# Designing a minibinder for a PadR N-terminal domain-containing protein

Our target was the transcription regulator PadR N-terminal domain-containing protein from Actinomycetes.

Target sequence: MREPTFLILTALARGPMHGYGIIGEVAELSGGRLAMRPGTLYGALDRLTDEGLVAADREEVVDGRLRRYYRLTDAGGETLATETERLRRNVEAATARLRDRAAGDRAAGDRAAGHRPAPGRNPLAAGGIA

Starting binder: SLIEELKEKLSPEAIAAFRRELKRFAERMARSGAGSVSFREARSFANSFLARNGITDKDVFDLIIKLLMENGSNLEEIERFLAQ

Predicted complex (target, then binder):
């Protein structure tokens, strides 16, 4: 799933939102990295509606303007939950490997400074990285 | 406002064309009985208008999409306001 799509579904997970509210929430959730243009947002919502992940919730007139609210469907919530779990596993795997790499760099640094290596550590794993 | 932003970006001639095309679009929407403009209808109108008037500015495209998606139940009012 692409990040803009994931963040649209995430924005809708806490309740229905109108289109401009979704743009603002996606920008906030992405730390300012994603500033969706109106045409891109409404095109994404149209596709997500066709896929059954999002639905029209209600329309209201506020200050003479039509506010269209979109909601996450049950299928959209399930899709979001599945993708969230996939990402969580990927983050967990990457975190573990980054910790192993950092431990290897310390062991190689300690060996170069005359420290005794821990038993069973492979000194070649650190040699090309620091 | 969106209408003011649109007037700022378009020549008086392009505004006149937009008003004529919007009026025809509003009449089609009234005949279809639809309560509001869909994205596909808004995109089709915006693309057609831009092509006929030689406009390539994405900001104009986005303004038209926003205008139609947020005001699709009041197309005749929008047309009258553009006349001012």
């Amino acid at each position: 799933m692409r990040e803009p799509t994931f963040l649209i579904l995430t924005a809708l997970a806490r309740g229905p939102m109108h289109g401009y509210g979704i743009i603002g929430e996606v920008a906030e959730l992405s730390g300012g990295r994603l500033a969706m243009r109106p045409g891109t947002l409404y095109g994404a919502l149209d596709r997500l509606t066709d896929e059954g992940l999002v639905a029209a919730d209600r329309e209201e007139v506020v200050d003479g303007r039509l506010r269209r609210y979109y909601r996450l469907t049950d299928a959209g919530g399930e899709t979001l939950a599945t993708e969230t779990e996939r990402l969580r596993r990927n983050v967990e795997a990457a975190t573990a490997r980054l910790r192993d790499r950092a431990a290897g760099d310390r062991a190689a640094g300690d060996r170069a400074a005359g420290h005794r290596p821990a038993p069973g550590r492979n000194p070649l794993a650190a040699g090309g990285i620091a | 406002s969106l209408i003011e932003e649109l007037k700022e970006k378009l020549s008086p001639e392009a505004i006149a064309a937009f008003r004529r095309e919007l009026k025809r679009f509003a009449e089609r929407m009234a005949r279809s009985g639809a309560g509001s403009v869909s994205f596909r209808e808004a995109r089709s109108f915006a693309n057609s208008f831009l092509a006929r008037n030689g406009i390539t500015d994405k900001d104009v495209f986005d303004l038209i999409i926003k205008l139609l998606m947020e005001n699709g139940s009041n197309l005749e009012e929008i047309e009258r306001f553009l006349a001012q």

Every structure and binding effect you will meet here came from computational prediction rather than laboratory measurement.

## 1. S36L and V37P

With S36L and V37P engineered into a binder loop, the target was predicted to find it a tighter partner. S36 had hydrogen-bonded to target E59. Leucine instead lay against target E59, L66, R67 and R68, adding a backbone hydrogen bond to R68, while P37 kept valine's backbone bond to that arginine. Leucine may have covered more nonpolar surface and proline may have stiffened the loop, but we could not divide the credit. This candidate became our reference.

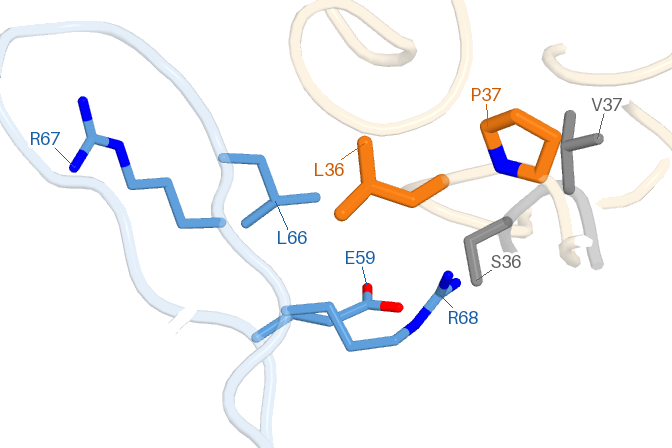
S36L and V37P beside target E59, L66, R67 and R68, with old side chains gray, new ones orange and target residues blue. The close-ups each come from a single predicted structure, whose polar contacts are dashed; the discussion ignores those that don't recur across predictions.

## 2. L36I and F61M

Following L36I and F61M, predicted binding was reduced. Isoleucine still touched target L66, R67 and R68, but exchanged E59 for R58 and lost the backbone bond. In the binder's fourth helix, F61 had only grazed target G39, and methionine made no lasting contact. Either change of shape could have been responsible, and we kept the reference.

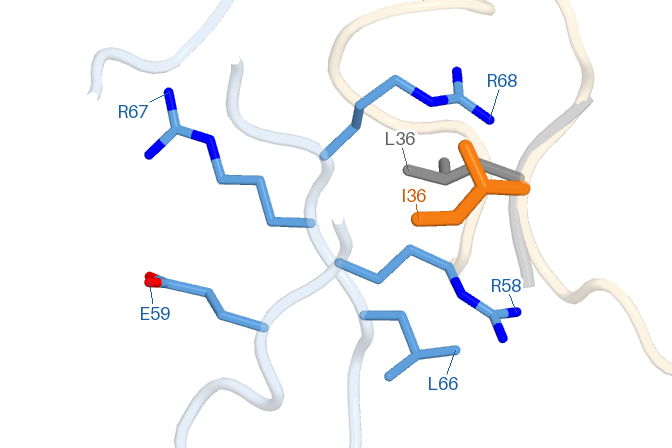
L36I beside target R58, E59, L66, R67 and R68.

## 3. S38Y and F39L

With S38Y and F39L in place, the modelled binder plausibly bound far worse. Its loop residue S38 had just brushed target R68, while F39, in the third helix, had rested on target Y42, G43 and D46. The candidate could not be placed reliably, so we had no new contacts to read. Tyrosine may have crowded the loop, or leucine may have covered the target helix poorly.

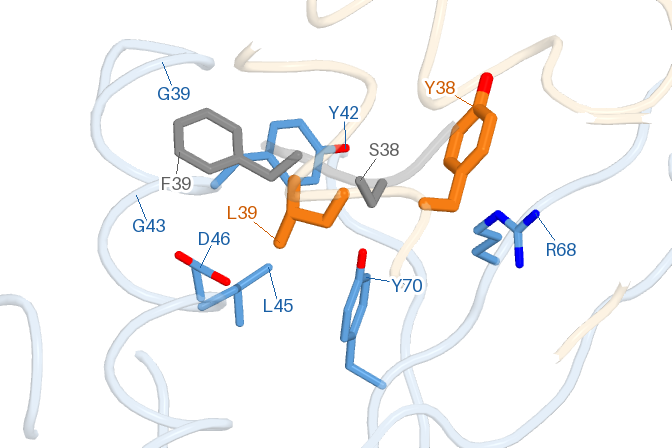
S38Y and F39L near target Y42, G43, D46 and R68.

## 4. P37F and E70L

Once P37F and E70L were introduced, the predicted interaction weakened sharply. P37 had made its backbone bond to target R68, and E70, in the fourth helix, had touched target Y20 and hydrogen-bonded to Y42. Again, no trustworthy arrangement emerged. Leucine could not have supplied that side-chain hydrogen bond, though the bulky ring in the loop was also a suspect.

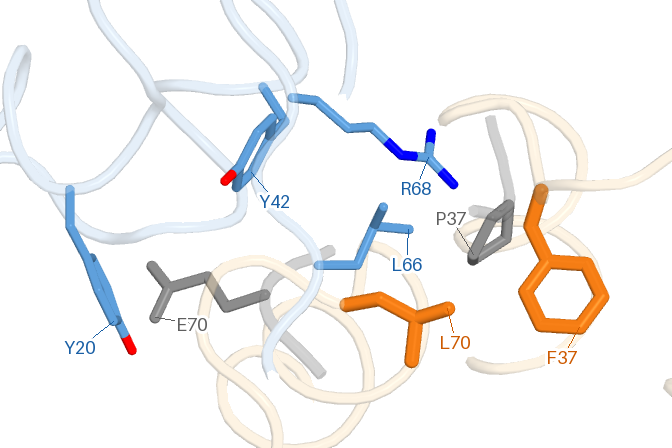
P37F and E70L near target Y20, Y42, L66 and R68.

## 5. D59Y and D62E

After D59Y and D62E, the binder showed parity with the reference in predicted affinity. Both aspartates, in the fourth helix, had formed salt bridges with target R37, and both bridges vanished. Y59 found no steady partner, but E62 still leaned on target R37 and P38 and hydrogen-bonded to the G39 backbone. Perhaps that bond mattered more than the charge pairs. With nothing gained, the reference stayed.

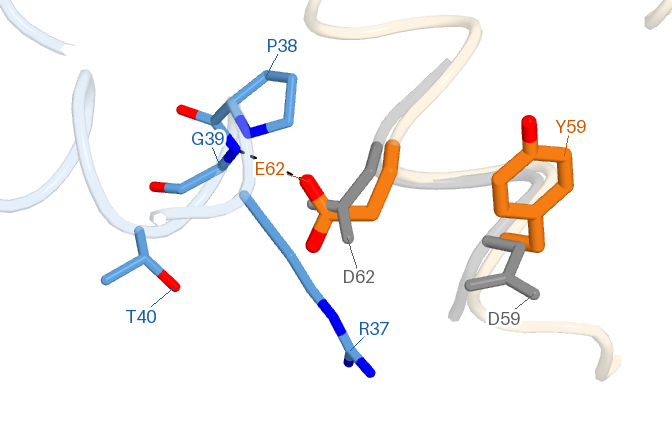
D59Y and D62E beside target R37, P38 and G39.

## 6. D62E and M69T

Given D62E and M69T, the target was expected to find the binder a much looser partner. E62 kept the bond to target G39 but lost the salt bridge and the P38 contact. T69 touched target Y42, as methionine had, yet binder I65 and E70 lost their contacts with that tyrosine. Since the previous candidate had tolerated D62E, suspicion fell on threonine, which is short and less suited to helices, although it was never tried alone.

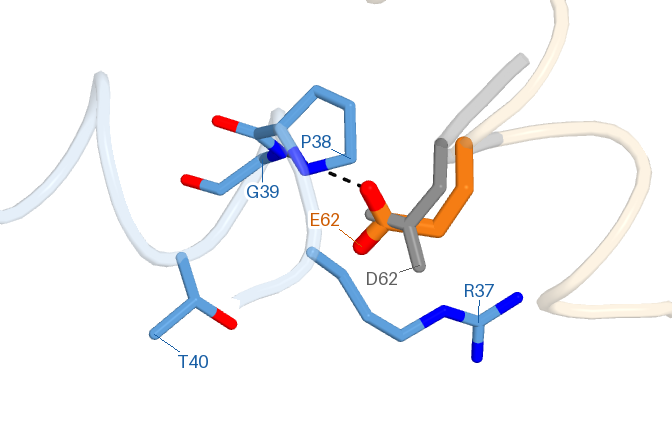
D62E beside target R37, P38 and G39.

## 7. K58Y

Following K58Y, computed binding was essentially unaltered. This fourth-helix lysine had lain against target R37, bringing like charges together. Tyrosine removed both the close contact and the repulsion while preserving a backbone hydrogen bond to R37. Those effects may have cancelled, or the side chain may simply have mattered little. We did not retain it.

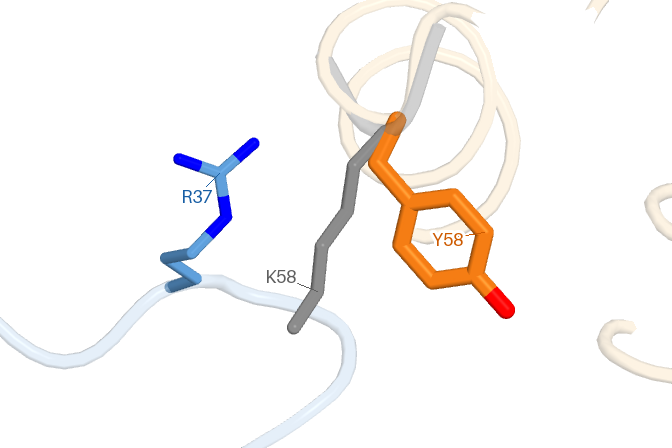
K58Y beside target R37.

## 8. D62L

With D62L in place, the model suggested far worse binding. Aspartate had nestled against target R37 and P38, paired with the arginine and hydrogen-bonded to the G39 backbone. With leucine, the binder's position became uncertain. Here we had a single edit, and since glutamate had been tolerated, the likely lesson was that this spot needed a hydrogen-bond acceptor, probably an acidic one, at the start of the target helix.

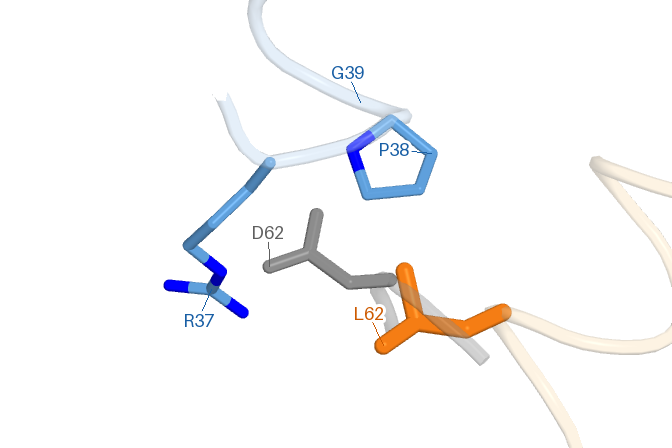
D62L near target R37, P38 and G39.

## 9. K66A

Once K66A was introduced, the predicted interaction strengthened. This fourth-helix lysine had touched target Y20 and P38 and hydrogen-bonded to Y20. Alanine gave up the bond but stayed against both residues. Among other shifts, binder M69 gained side-chain contact and a backbone bond with target R68, while L36 lost its own backbone bond there. Removing a long, positive side chain may have let the helix settle better on this arginine-rich surface. We carried K66A into the new reference.

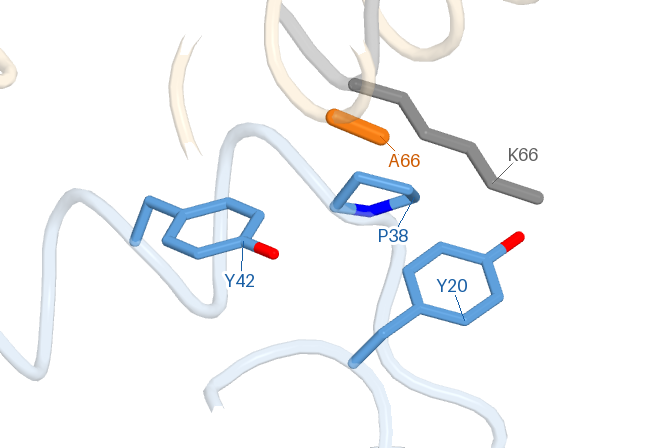
K66A beside target Y20, P38 and Y42.

## 10. P37V

After P37V, expected affinity was level with the new reference. Restoring the original loop valine preserved the backbone bond to target R68. So proline appeared dispensable, at least in this background, which pointed toward S36L as the more useful half of our first pair. Proline nevertheless stayed.

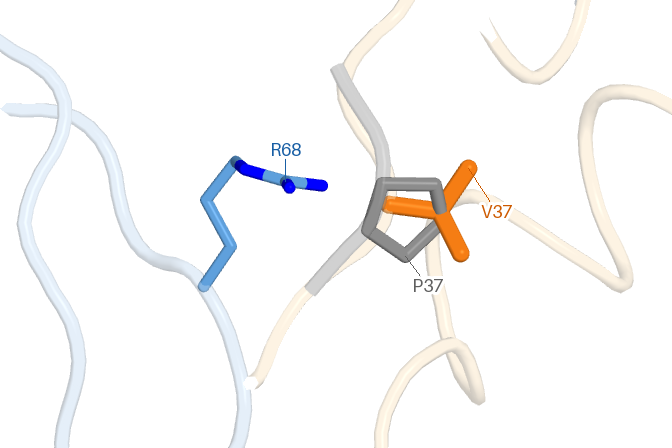
P37V beside target R68.

## 11. F61N

With F61N engineered in, the target was predicted to find the binder a far looser partner. Phenylalanine had scarcely reached target G39, and asparagine made no stable contact, so the direct contacts explained little. Elsewhere, binder M69 lost its backbone bond to target R68, and E70 lost a salt bridge to target R67. The ring may have supported the binder's own core, which would also fit the earlier loss involving F61M.

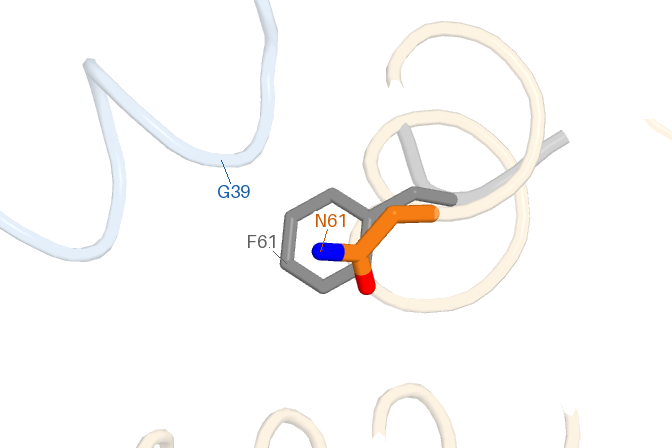
F61N near target G39.

## 12. E70R

Following E70R, modelled binding was reduced. In this reference, glutamate had hydrogen-bonded to the backbone of target G19 and Y20 and to Y42, touched both tyrosines, and paired with R67. Arginine merely skimmed Y20, and binder M69 lost its hold on target R68. A long, positive hydrogen-bond donor was probably a poor match for a site offering backbone NH groups and another arginine.

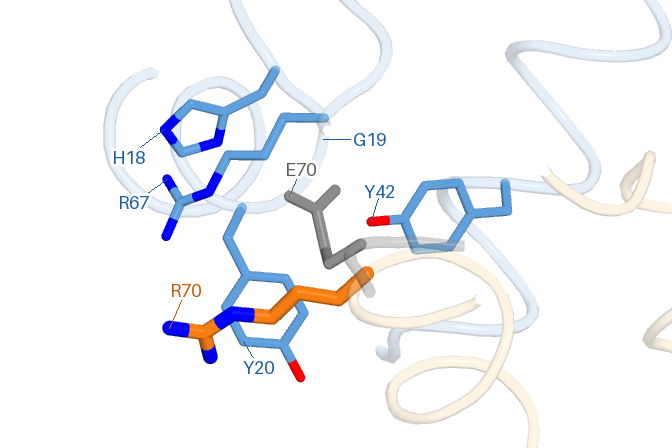
E70R near target G19, Y20, Y42 and R67.

## 13. A66G and N71S

With A66G and N71S in place, the predicted binder plausibly held the target about as well. Alanine had rested on target Y20 and P38, whereas glycine only brushed them and Y42. At the end of the same binder helix, neither N71 nor S71 engaged the target consistently. Smallness at position 66 thus seemed more important than alanine's methyl group. Neither edit was kept.

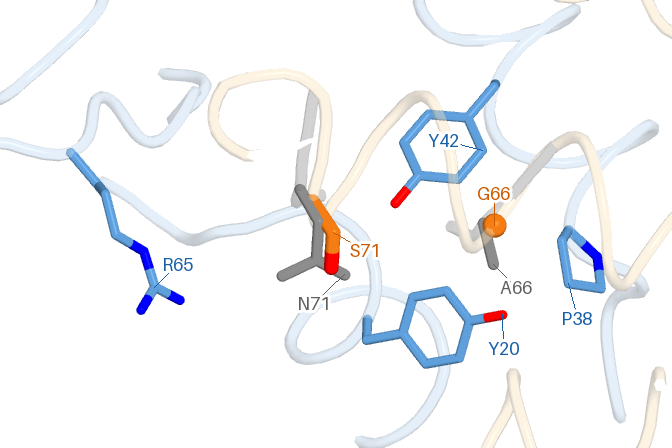
A66G and N71S near target Y20, P38, Y42 and R65.

## 14. L2D and F39W

Once L2D and F39W were introduced, the computed interaction persisted with little change. In the binder's first helix, aspartate kept leucine's contact with target Y20 and added a hydrogen bond, while E70 lost its bond to the Y20 backbone. Tryptophan covered target Y42, G43 and D46, as phenylalanine had, and also reached G39. The small glycines apparently left room for a larger ring, but the pair offered no advantage and was set aside.

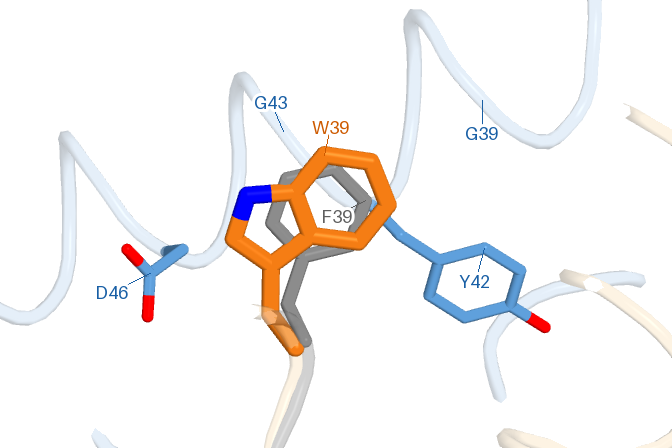
F39W beside target G39, Y42, G43 and D46.

## 15. E70Q

After E70Q, predicted affinity matched the reference. Glutamine retained contact with target Y20 and the hydrogen bond to Y42, but gave up the bonds to the G19 and Y20 backbone and the R67 salt bridge. Set this beside arginine and leucine: a polar group of the right reach, able to bond to Y42, seemed more important than negative charge. Glutamate remained in the reference.

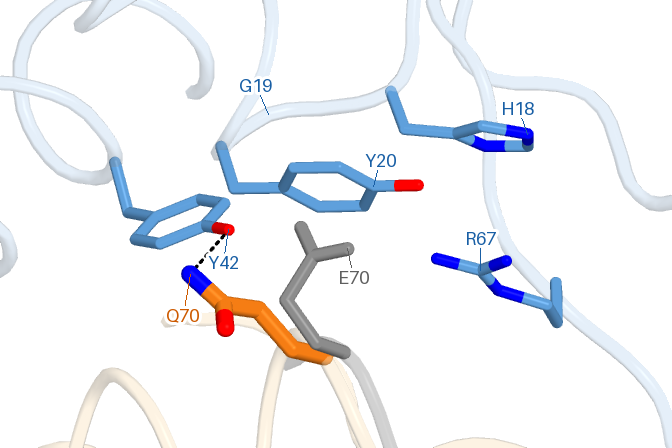
E70Q near target G19, Y20, Y42 and R67.

## 16. P37Y and D59E

Given P37Y and D59E, the target was expected to find the binder a much weaker partner. Y37 preserved the backbone bond to target R68, while E59 lost aspartate's salt bridge and hardly reached target R37. Binder L36 also shifted from target R58 to E59. These changes did not readily explain so large a loss, since that bridge had been expendable before. Both candidates with an aromatic residue at 37 had fared badly, though each carried another edit.

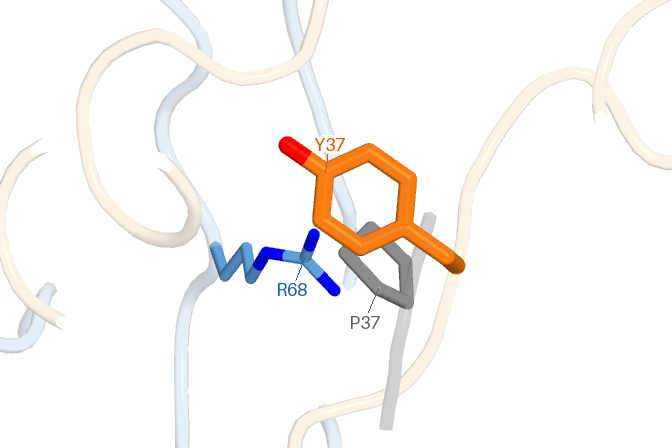
P37Y beside target R68.

## 17. F61M and D62N

Following F61M and D62N, predicted binding was greatly reduced. Methionine lost phenylalanine's faint contact with target G39. N62 touched G39 but no longer bonded to its backbone or engaged target R37 and P38, and binder D59 lost its salt bridge too. Both positions had already proved sensitive, so we could not blame either edit alone.

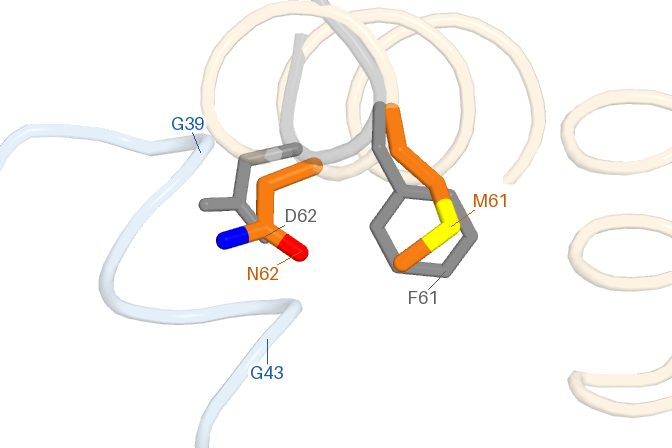
F61M and D62N near target G39 and G43, with the old binder laid onto the new pose.

## What the target asked of a binder

Our best design was candidate 9, carrying S36L, V37P and K66A. It was predicted to bind far better than the starting binder, with a confidently modelled interface.

Final binder: SLIEELKEKLSPEAIAAFRRELKRFAERMARSGAGLPSFREARSFANSFLARNGITDKDVFDLIIALLMENGSNLEEIERFLAQ

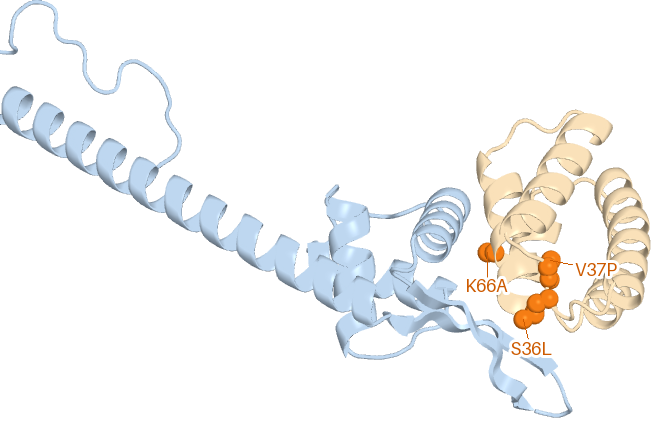
The whole final complex, with the target pale blue, the binder pale orange and side chains that differ from the start as orange spheres.

So what did the predictions favor? Along the target's strands, they favored leucine at binder position 36, against target R58, L66 and R68, followed by proline or valine bonding through its backbone to R68. Over target Y42, G43 and D46, they suited an aromatic residue at binder position 39, with I65 and M69 also enclosing Y42.

The binder's fourth helix carried most of the remaining interface. It did best with an acidic residue at 62 bonding to the target's G39 backbone, a small residue at 66 beside target Y20 and P38, and glutamate or glutamine at 70 reaching target Y42. Phenylalanine at 61 appeared important despite its slight contact, whereas individual salt bridges often seemed expendable.

The predictions argued against asparagine at binder position 61, leucine at 62, and positive side chains at 66 or 70. Evidence from paired edits also advised caution with aromatic residues at 37 or 38, leucine at 39 or 70, and threonine at 69.